The target was PRTRC system protein C, from a marine sediment metagenome.

Target sequence: MIRIFVYDGREFPDPDPNLKVDEVRQSMANFFPELSNAETKESERDSKTNPGEKEKVIEFKRRVGTKGG

Starting antibody Fv, with each chain numbered sequentially: VH: QVQLVQSGAEVKKPGASVKVSCRASGYTFRYYSISWVRQAPGQGLEWMGWISPYYGKTDYSQKLQGRVTMTTDTSTNTVYMELRTLQSDDTAVYYCARADFPTLEDPLRRMIGVWGQGTTVTVSS VL: DVVMTQSPLSLPVTLGQPASISCRSSQSLVDKYDMIFLNWFQQGPGQSPRRLIYKGSTRDSGVPDRFSGSGSGTDFTLKISRVEAEDVGVYYCMQSLHSPPTFGGGTKVEIK

In silico complex, binder last:
């Protein structure tokens, strides 16, 4: 199943399908430091390019009280 | 730590070509685009283009289109920039620089974070 | 191409005093997700550039807190609250939202 990563409403392609979700989050934290301890929410949606297939949507959210720079 | 180590200084005659290498370490090479930026003596910075190692996709500045080629060697984590048909106004320090974000999408691919040490190319007759 | 205009071109400062560098762009540097694609680099004498600020106001790792970036849209400012001797060099703004990426002309900071 194809994974799509979301932060702050922006979609990012999967950098490597062999990386665990937490490893993807950590790699994104180099540019978005607030993701170092972000919450993860997963859902599914219909694929826009492959009718009848599903995509996994992985959203990173800032924790309450955490400020990004 | 992330490092970009470039090849040594070059002296060339007009009409020749130069190929500068940029060897990456301290990160997963294929995830991050590499930009090339040059600086003529006493001048500012000029973006030349970038390459995405994962797909081998390139985008070159319109000024240099047709004269520049960027390639990668994933076995050595190295990016190459070749500039052909050199002229005296190509005399510059050439830098490689890595994108800070592991994405294949614009505009984040164009972000510049870590820089190499620079390679001086002198074109003189 | 997006034109990046820095001012001043030369900035002599007294040690311990503040410095302020302006950068203006010919187009907005804010994308549809409200992210700012304006970066600041410092280039010391004989050295390669070093990133100071990205996303308009975020300090890069290891950058002293005397450096701050501000602004949005087309007007941006880099401030040094108290200039130190190691701050000598040329400062460049860069936009990366629009292709091709473009740099400002630079601001040379010197100790007077």
């Amino acid at each position: 199943m194809i994974r799509i990563f979301v932060y702050d409403g922006r979609e990012f392609p999967d950098p490597d399908p062999n990386l665990k979700v937490d490893e993807v989050r950590q790699s994104m934290a180099n540019f978005f430091p607030e993701l170092s301890n972000a919450e993860t929410k997963e859902s599914e949606r219909d694929s826009k390019t492959n009718p009848g297939e599903k995509e996994k949507v992985i959203e990173f959210k800032r924790r309450v009280g955490t400020k990004g720079g | 730590q992330v490092q970009l180590v470039q090849s040594g200084a070059e002296v060339k005659k007009p009409g020749a070509s130069v190929k500068v290498s940029c060897r990456a370490s301290g990160y997963t090479f294929r995830y991050y685009s590499i930009s090339w930026v040059r600086q003529a003596p006493g001048q500012g910075l000029e973006w030349m283009g970038w390459i995405s190692p994962y797909y081998g996709k390139t985008d070159y500045s319109q000024k240099l289109q047709g004269r520049v080629t960027m390639t990668t060697d994933t076995s050595t984590n190295t990016v190459y920039m070749e500039l052909r048909t050199l002229q005296s106004d190509d005399t510059a320090v050439y830098y490689c620089a890595r994108a800070d974000f592991p994405t294949l999408e614009d505009p984040l691919r164009r972000m510049i974070g870590v820089w190499g040490q620079g390679t001086t190319v002198t074109v003189s007759s | 191409d997006v034109v990046m205009t820095q001012s001043p071109l030369s900035l002599p400062v007294t040690l311990g005093q503040p410095a302020s560098i302006s950068c203006r762009s010919s187009q907005s540097l804010v994308d549809k997700y409200d992210m700012i694609f304006l970066n600041w680099f410092q280039q010391g004498p004989g050295q390669s550039p070093r990133r100071l600020i990205y996303k308009g106001s975020t300090r890069d790792s290891g950058v002293p807190d005397r450096f701050s970036g501000s602004g949005s849209g087309t007007d941006f400012t880099l401030k040094i609250s108290r200039v130190e001797a190691e701050d000598v060099g040329v400062y460049y703004c860069m936009q990366s939202l629009h292709s091709p990426p473009t740099f400002g002309g630079g601001t040379k900071v010197e100790i007077k």

Nothing was measured experimentally, and all structures and binding effects are computational predictions.

## Mutant 1: light T58G

When light T58G was modeled, the complex with the target was essentially unaffected. The mutation removed a small polar side chain from CDR-L2. Neither the starting design nor the mutant could be placed reliably on the target, so there were no contacts to compare. The starting design remained the incumbent.

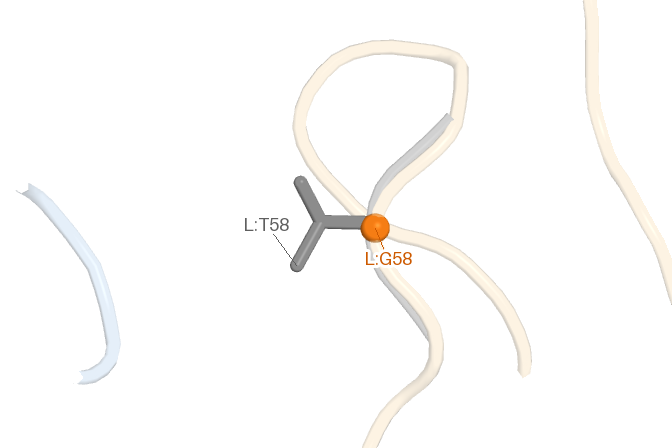
Light T58G is shown with the old binder laid onto the new pose and no target residue near enough to draw; close-ups show old side chains in gray, new ones in orange and target residues in blue. The close-ups each come from a single predicted structure, whose polar contacts are dashed; the text counts only contacts that most of the models share.

## Mutant 2: light Y54F

Following light Y54F, the predicted complex was about as stable as before. This framework position lost its hydroxyl but kept its ring, which lay against target F31. The incumbent had no dependable pose, so the contact could not be counted as a gain over tyrosine. The mutation was not kept.

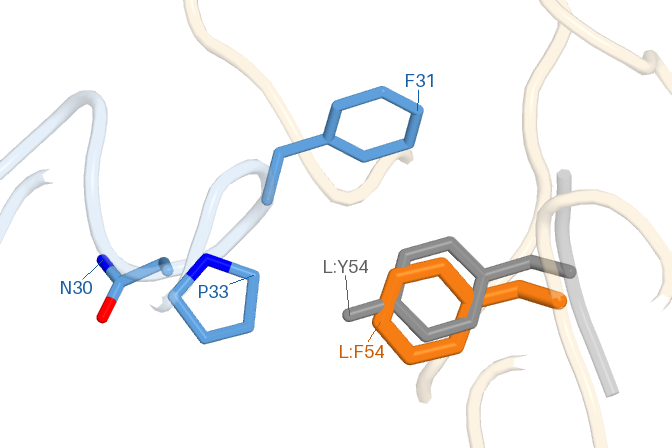
Light Y54F is shown with target N30, F31 and P33.

## Mutant 3: light T58S

Given light T58S, the binder was expected to bind the target no differently. Serine retained the hydroxyl of threonine without its methyl group and made no lasting contact with the target. As with glycine, trimming this side chain appeared to matter little, and the incumbent stood.

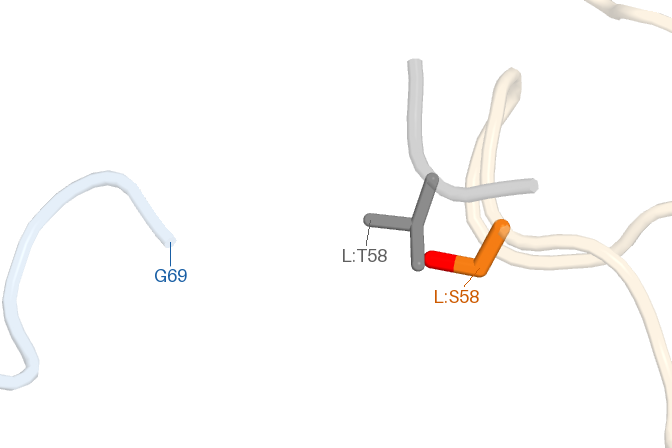
Light T58S is shown with target G69.

## Mutant 4: heavy Y31R and light D31G

The model suggested that heavy Y31R with light D31G left affinity lower than before. A long cation replaced an aromatic ring in CDR-H1, while CDR-L1 lost a carboxylate. With the binding pose uncertain both before and after, contacts could not explain the decline. Both mutations were discarded.

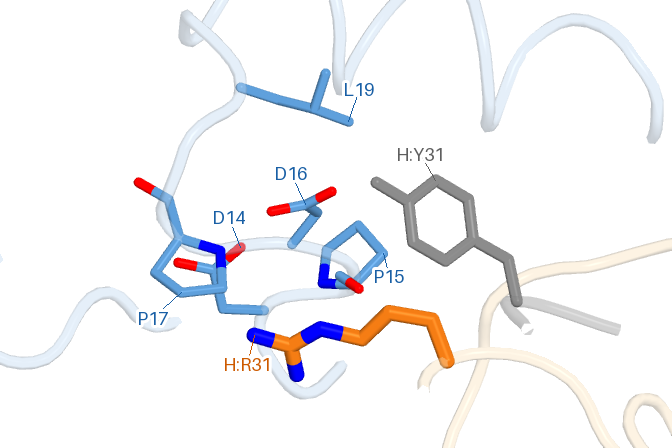
Heavy Y31R is shown with target D14, P15, D16, P17 and L19.

## Mutant 5: light Y54I

When light Y54I was modeled, the stability of the complex hardly changed. Exchanging the ring for a branched aliphatic group left the binder's placement unresolved. Neither hydrophobic replacement at this position had improved on tyrosine, which stayed.

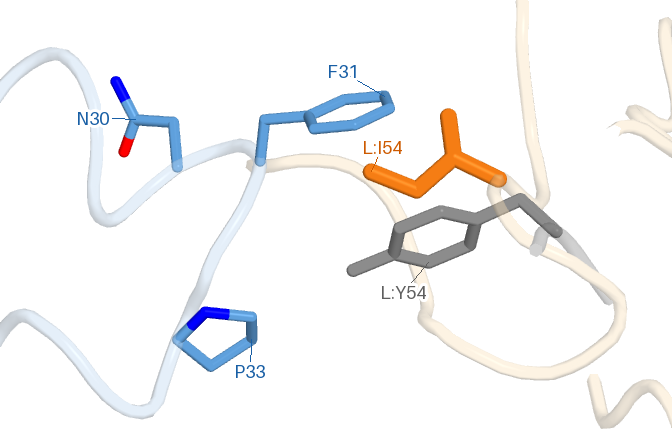
Light Y54I is shown with target N30, F31 and P33.

## Mutant 6: heavy D100G and light D31G

Following heavy D100G and light D31G, the computed complex was less stable. CDR-H3 and CDR-L1 each lost a negative charge and gained a flexible glycine, and again no trustworthy pose emerged. Light D31G had now appeared in two poorer mutants, which cast suspicion on it, although it had not been tested alone. The starting design was retained.

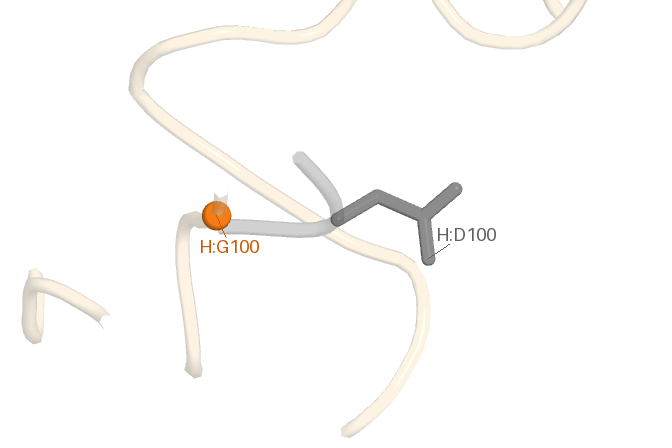
Heavy D100G is shown with the old binder laid onto the new pose, and no target residue is close enough to appear.

## Mutant 7: heavy Y31I and L108F

With heavy Y31I and L108F, the binder was predicted to bind the target better. A defined pose appeared where the incumbent had lacked one. Heavy I31, in CDR-H1, rested against target P15 and L19, while heavy F108, in CDR-H3, met target R10, F12 and F31.

Isoleucine plausibly suited the aliphatic loop residues, and phenylalanine offered a broad face to the aromatic rings and arginine side chain. The benefit could not be divided between the two mutations. This mutant became the incumbent.

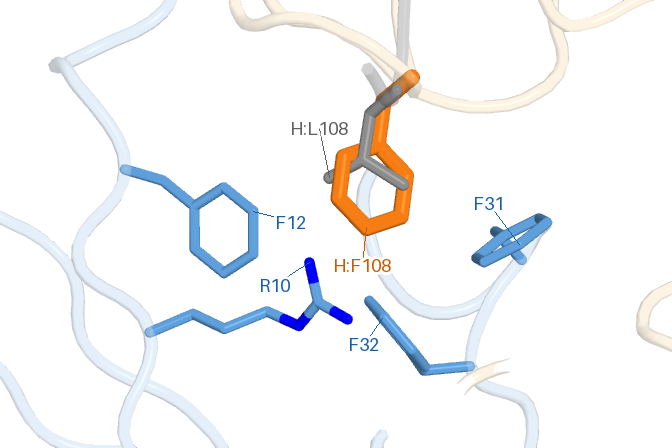
Heavy L108F is shown with target R10, F12, F31 and F32.

## Mutant 8: heavy Y54I

The model suggested that heavy Y54I left affinity roughly where it was. The CDR-H2 tyrosine had only grazed target P15, D16 and P17, and isoleucine brushed P15 alone. Such marginal contacts probably contributed little with either residue. The incumbent was unchanged.

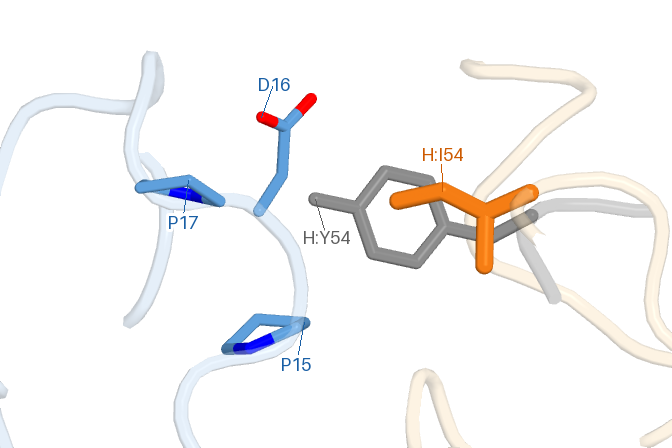
Heavy Y54I is shown with target P15, D16 and P17.

## Mutant 9: heavy Y55H and M111E

When heavy Y55H and M111E were modeled, the complex was stabilized. Heavy position 55, in CDR-H2, made no persistent target contact as either tyrosine or histidine. In CDR-H3, heavy E111 leaned on target F31 as methionine had, presumably through its methylene groups.

The new contact arose elsewhere, between heavy D100 and target N30. A small adjustment of CDR-H3 might have been responsible, but the mutated residues' own contacts did not explain the gain. Both mutations were carried forward.

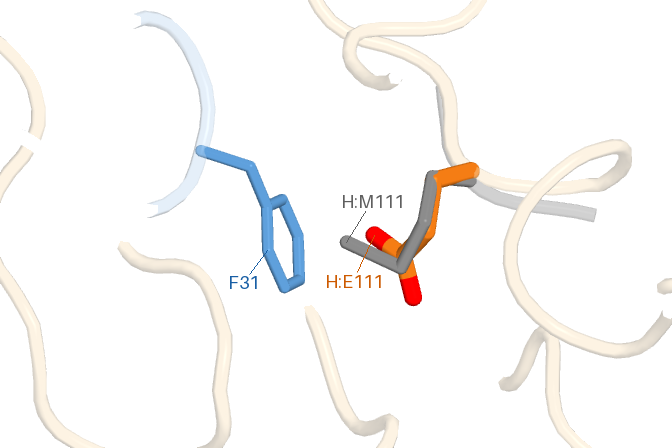
Heavy M111E is shown with target F31.

## Mutant 10: heavy T103A, E105D and D106E

Following heavy T103A, E105D and D106E, the modeled complex was about equally stable. Within CDR-H3, alanine gave up the threonine's faint contact with target P13, while heavy D105 preserved the glutamate's packing against that proline. Heavy position 106 had no regular partner on the target in either form. Charge and the main contact were conserved, which probably accounted for the tolerance. None of these mutations was adopted.

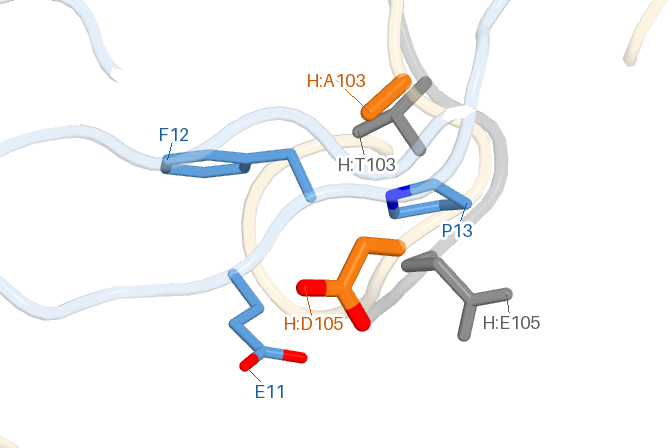
Heavy E105D and T103A are shown with target E11, F12 and P13.

## Mutant 11: heavy F101M

Given heavy F101M, the binder was expected to bind the target better. Both side chains at this CDR-H3 position nestled among target F12, M28, F31 and F32, a hydrophobic cluster drawn from strand, helix and loop. Because the partners were unchanged, the advantage may have lain in fit: flexible methionine can follow a surface that a rigid ring matches less closely, and its sulfur interacts favorably with aromatic groups. This mutant became the incumbent.

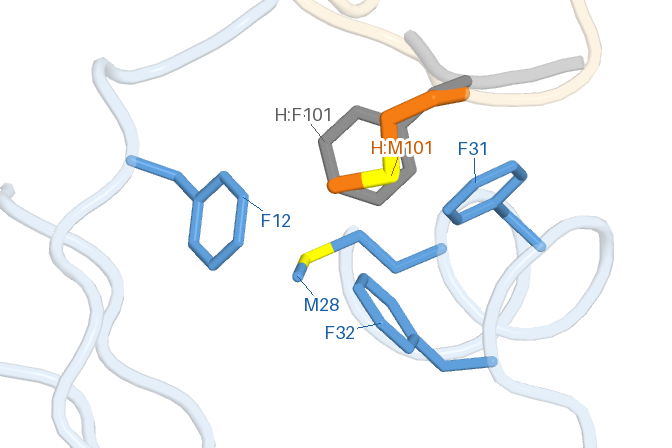
Heavy F101M is shown with target F12, M28, F31 and F32.

## Mutant 12: heavy S33A, heavy L104D and light P101A

The model suggested that heavy S33A, heavy L104D and light P101A together left affinity higher than before. These positions, in CDR-H1, CDR-H3 and CDR-L3 respectively, had no sustained target contact before or after. Light M35, however, now lay against target R10. An indirect effect on loop shape was possible, though no single mutation could be credited. All three entered the incumbent.

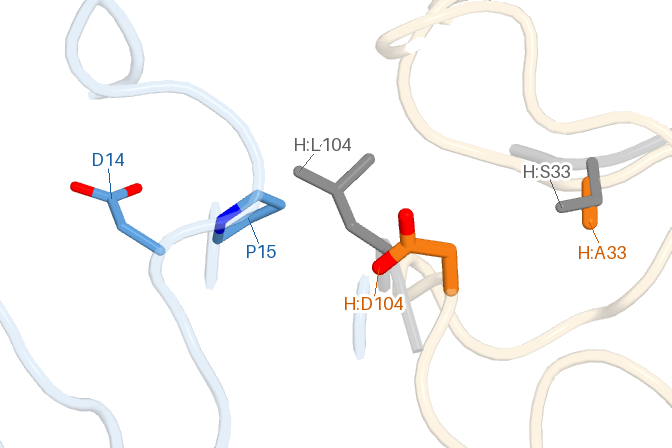
Heavy L104D and S33A are shown with target D14 and P15.

## Mutant 13: heavy Y32G and light Y54T

When heavy Y32G and light Y54T were modeled, the complex was severely destabilized. Heavy Y32, in CDR-H1, had formed hydrogen bonds to the backbone of target S27 and to target N30, while light Y54 had rested on target F31. The mutant no longer had a well-defined pose.

Glycine could not supply the tyrosine's hydroxyl, and threonine offered much less packing surface, so the target helix probably lost support from both chains. Light position 54 had tolerated other residues, but only in the poorly placed starting design, leaving its share of the loss uncertain. The incumbent was kept.

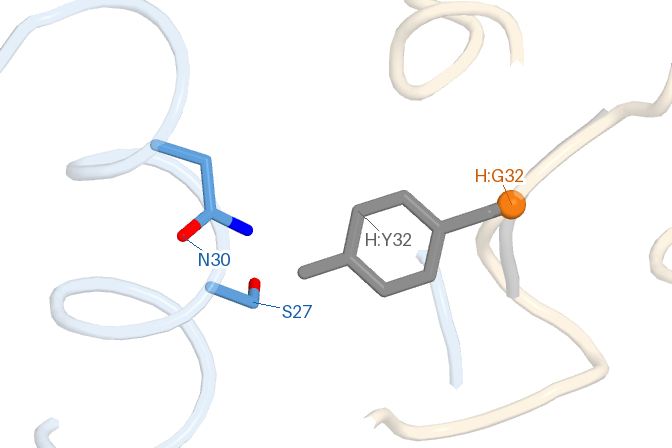
Heavy Y32G is shown with target S27 and N30, the mutant being laid onto the earlier design's pose.

## Mutant 14: heavy P102L

Following heavy P102L, the predicted complex was less stable. Proline had fitted against target S27 and M28. Leucine kept those partners and also reached target P15 and V24, but the contact between light M35 and target R10 disappeared. Extra bulk, or loss of proline's backbone restraint, may have shifted CDR-H3 at a cost greater than the added packing repaid. Proline was retained.

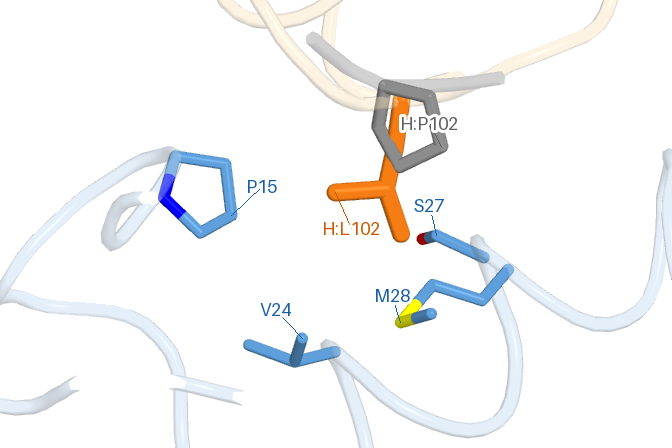
Heavy P102L is shown with target P15, V24, S27 and M28.

## Mutant 15: heavy E105M and light D31Q

With heavy E105M and light D31Q, the binder was predicted to bind the target far worse. Heavy E105 had lain against target P13, and light D31 had formed a salt bridge with target R10. The mutant lacked both charges and could not be positioned with confidence.

Neutral glutamine could not reproduce the ion pair, a plausible cause given that both mutants containing light D31G had also fared poorly. Each of these mutants carried a second mutation, however, so a role for heavy E105M remained possible. Neither mutation was kept.

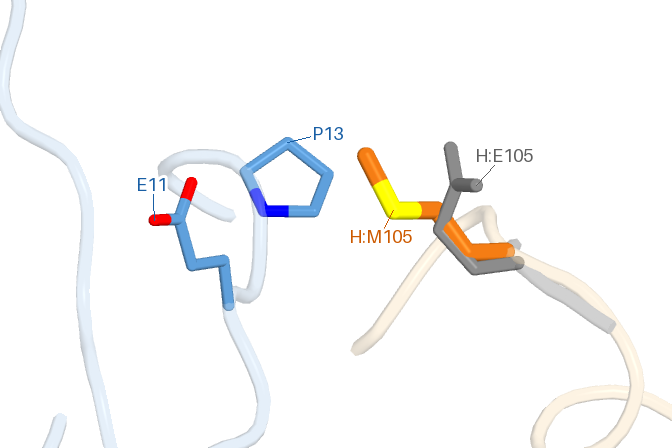
Heavy E105M is shown with target E11 and P13, the mutant being laid onto the earlier design's pose.

## The resulting design

Mutant 12 was the best overall, combining heavy Y31I, S33A, Y55H, F101M, L104D, L108F and M111E with light P101A. It was predicted to bind far better than the starting design, with moderate confidence in its interface.

Final sequence: VH: QVQLVQSGAEVKKPGASVKVSCRASGYTFRIYAISWVRQAPGQGLEWMGWISPYHGKTDYSQKLQGRVTMTTDTSTNTVYMELRTLQSDDTAVYYCARADMPTDEDPFRREIGVWGQGTTVTVSS VL: DVVMTQSPLSLPVTLGQPASISCRSSQSLVDKYDMIFLNWFQQGPGQSPRRLIYKGSTRDSGVPDRFSGSGSGTDFTLKISRVEAEDVGVYYCMQSLHSPATFGGGTKVEIK

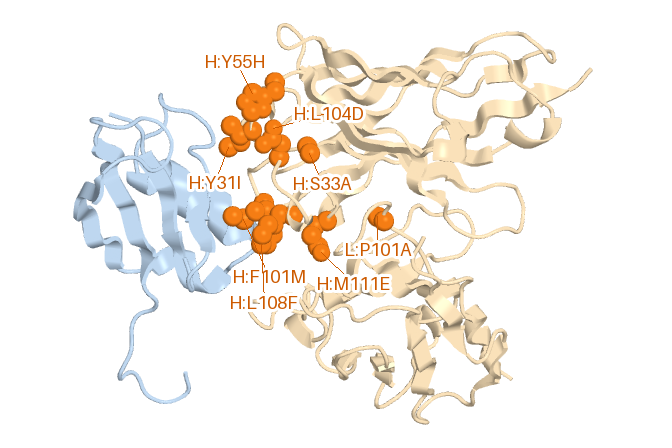
The whole final complex is shown with the target in pale blue, the binder in pale orange and side chains that differ from the start as orange spheres.

The predictions favored nonpolar coverage of target F12, M28, F31 and F32, with flexible methionine at heavy 101 and an aromatic ring at heavy 108 alongside it. Heavy D100 and E111 and light Y54 also surrounded target F31, whose backbone formed a hydrogen bond with light K55. Compact residues suited the neighboring surfaces, with heavy I31 on target P15 and L19, and heavy P102 on target S27 and M28.

Around this core, the favored design placed a hydrogen-bonding tyrosine at heavy 32 against target S27 and N30, and an acidic residue at heavy 105 beside target P13. It paired heavy R30 with target D16 and light D31 with target R10, which light Y33 and M35 also flanked. The predictions argued against replacing heavy P102 with bulkier leucine and, on the evidence of paired mutations, against removing the light D31 charge or stripping away the tyrosines at heavy 32 and light 54.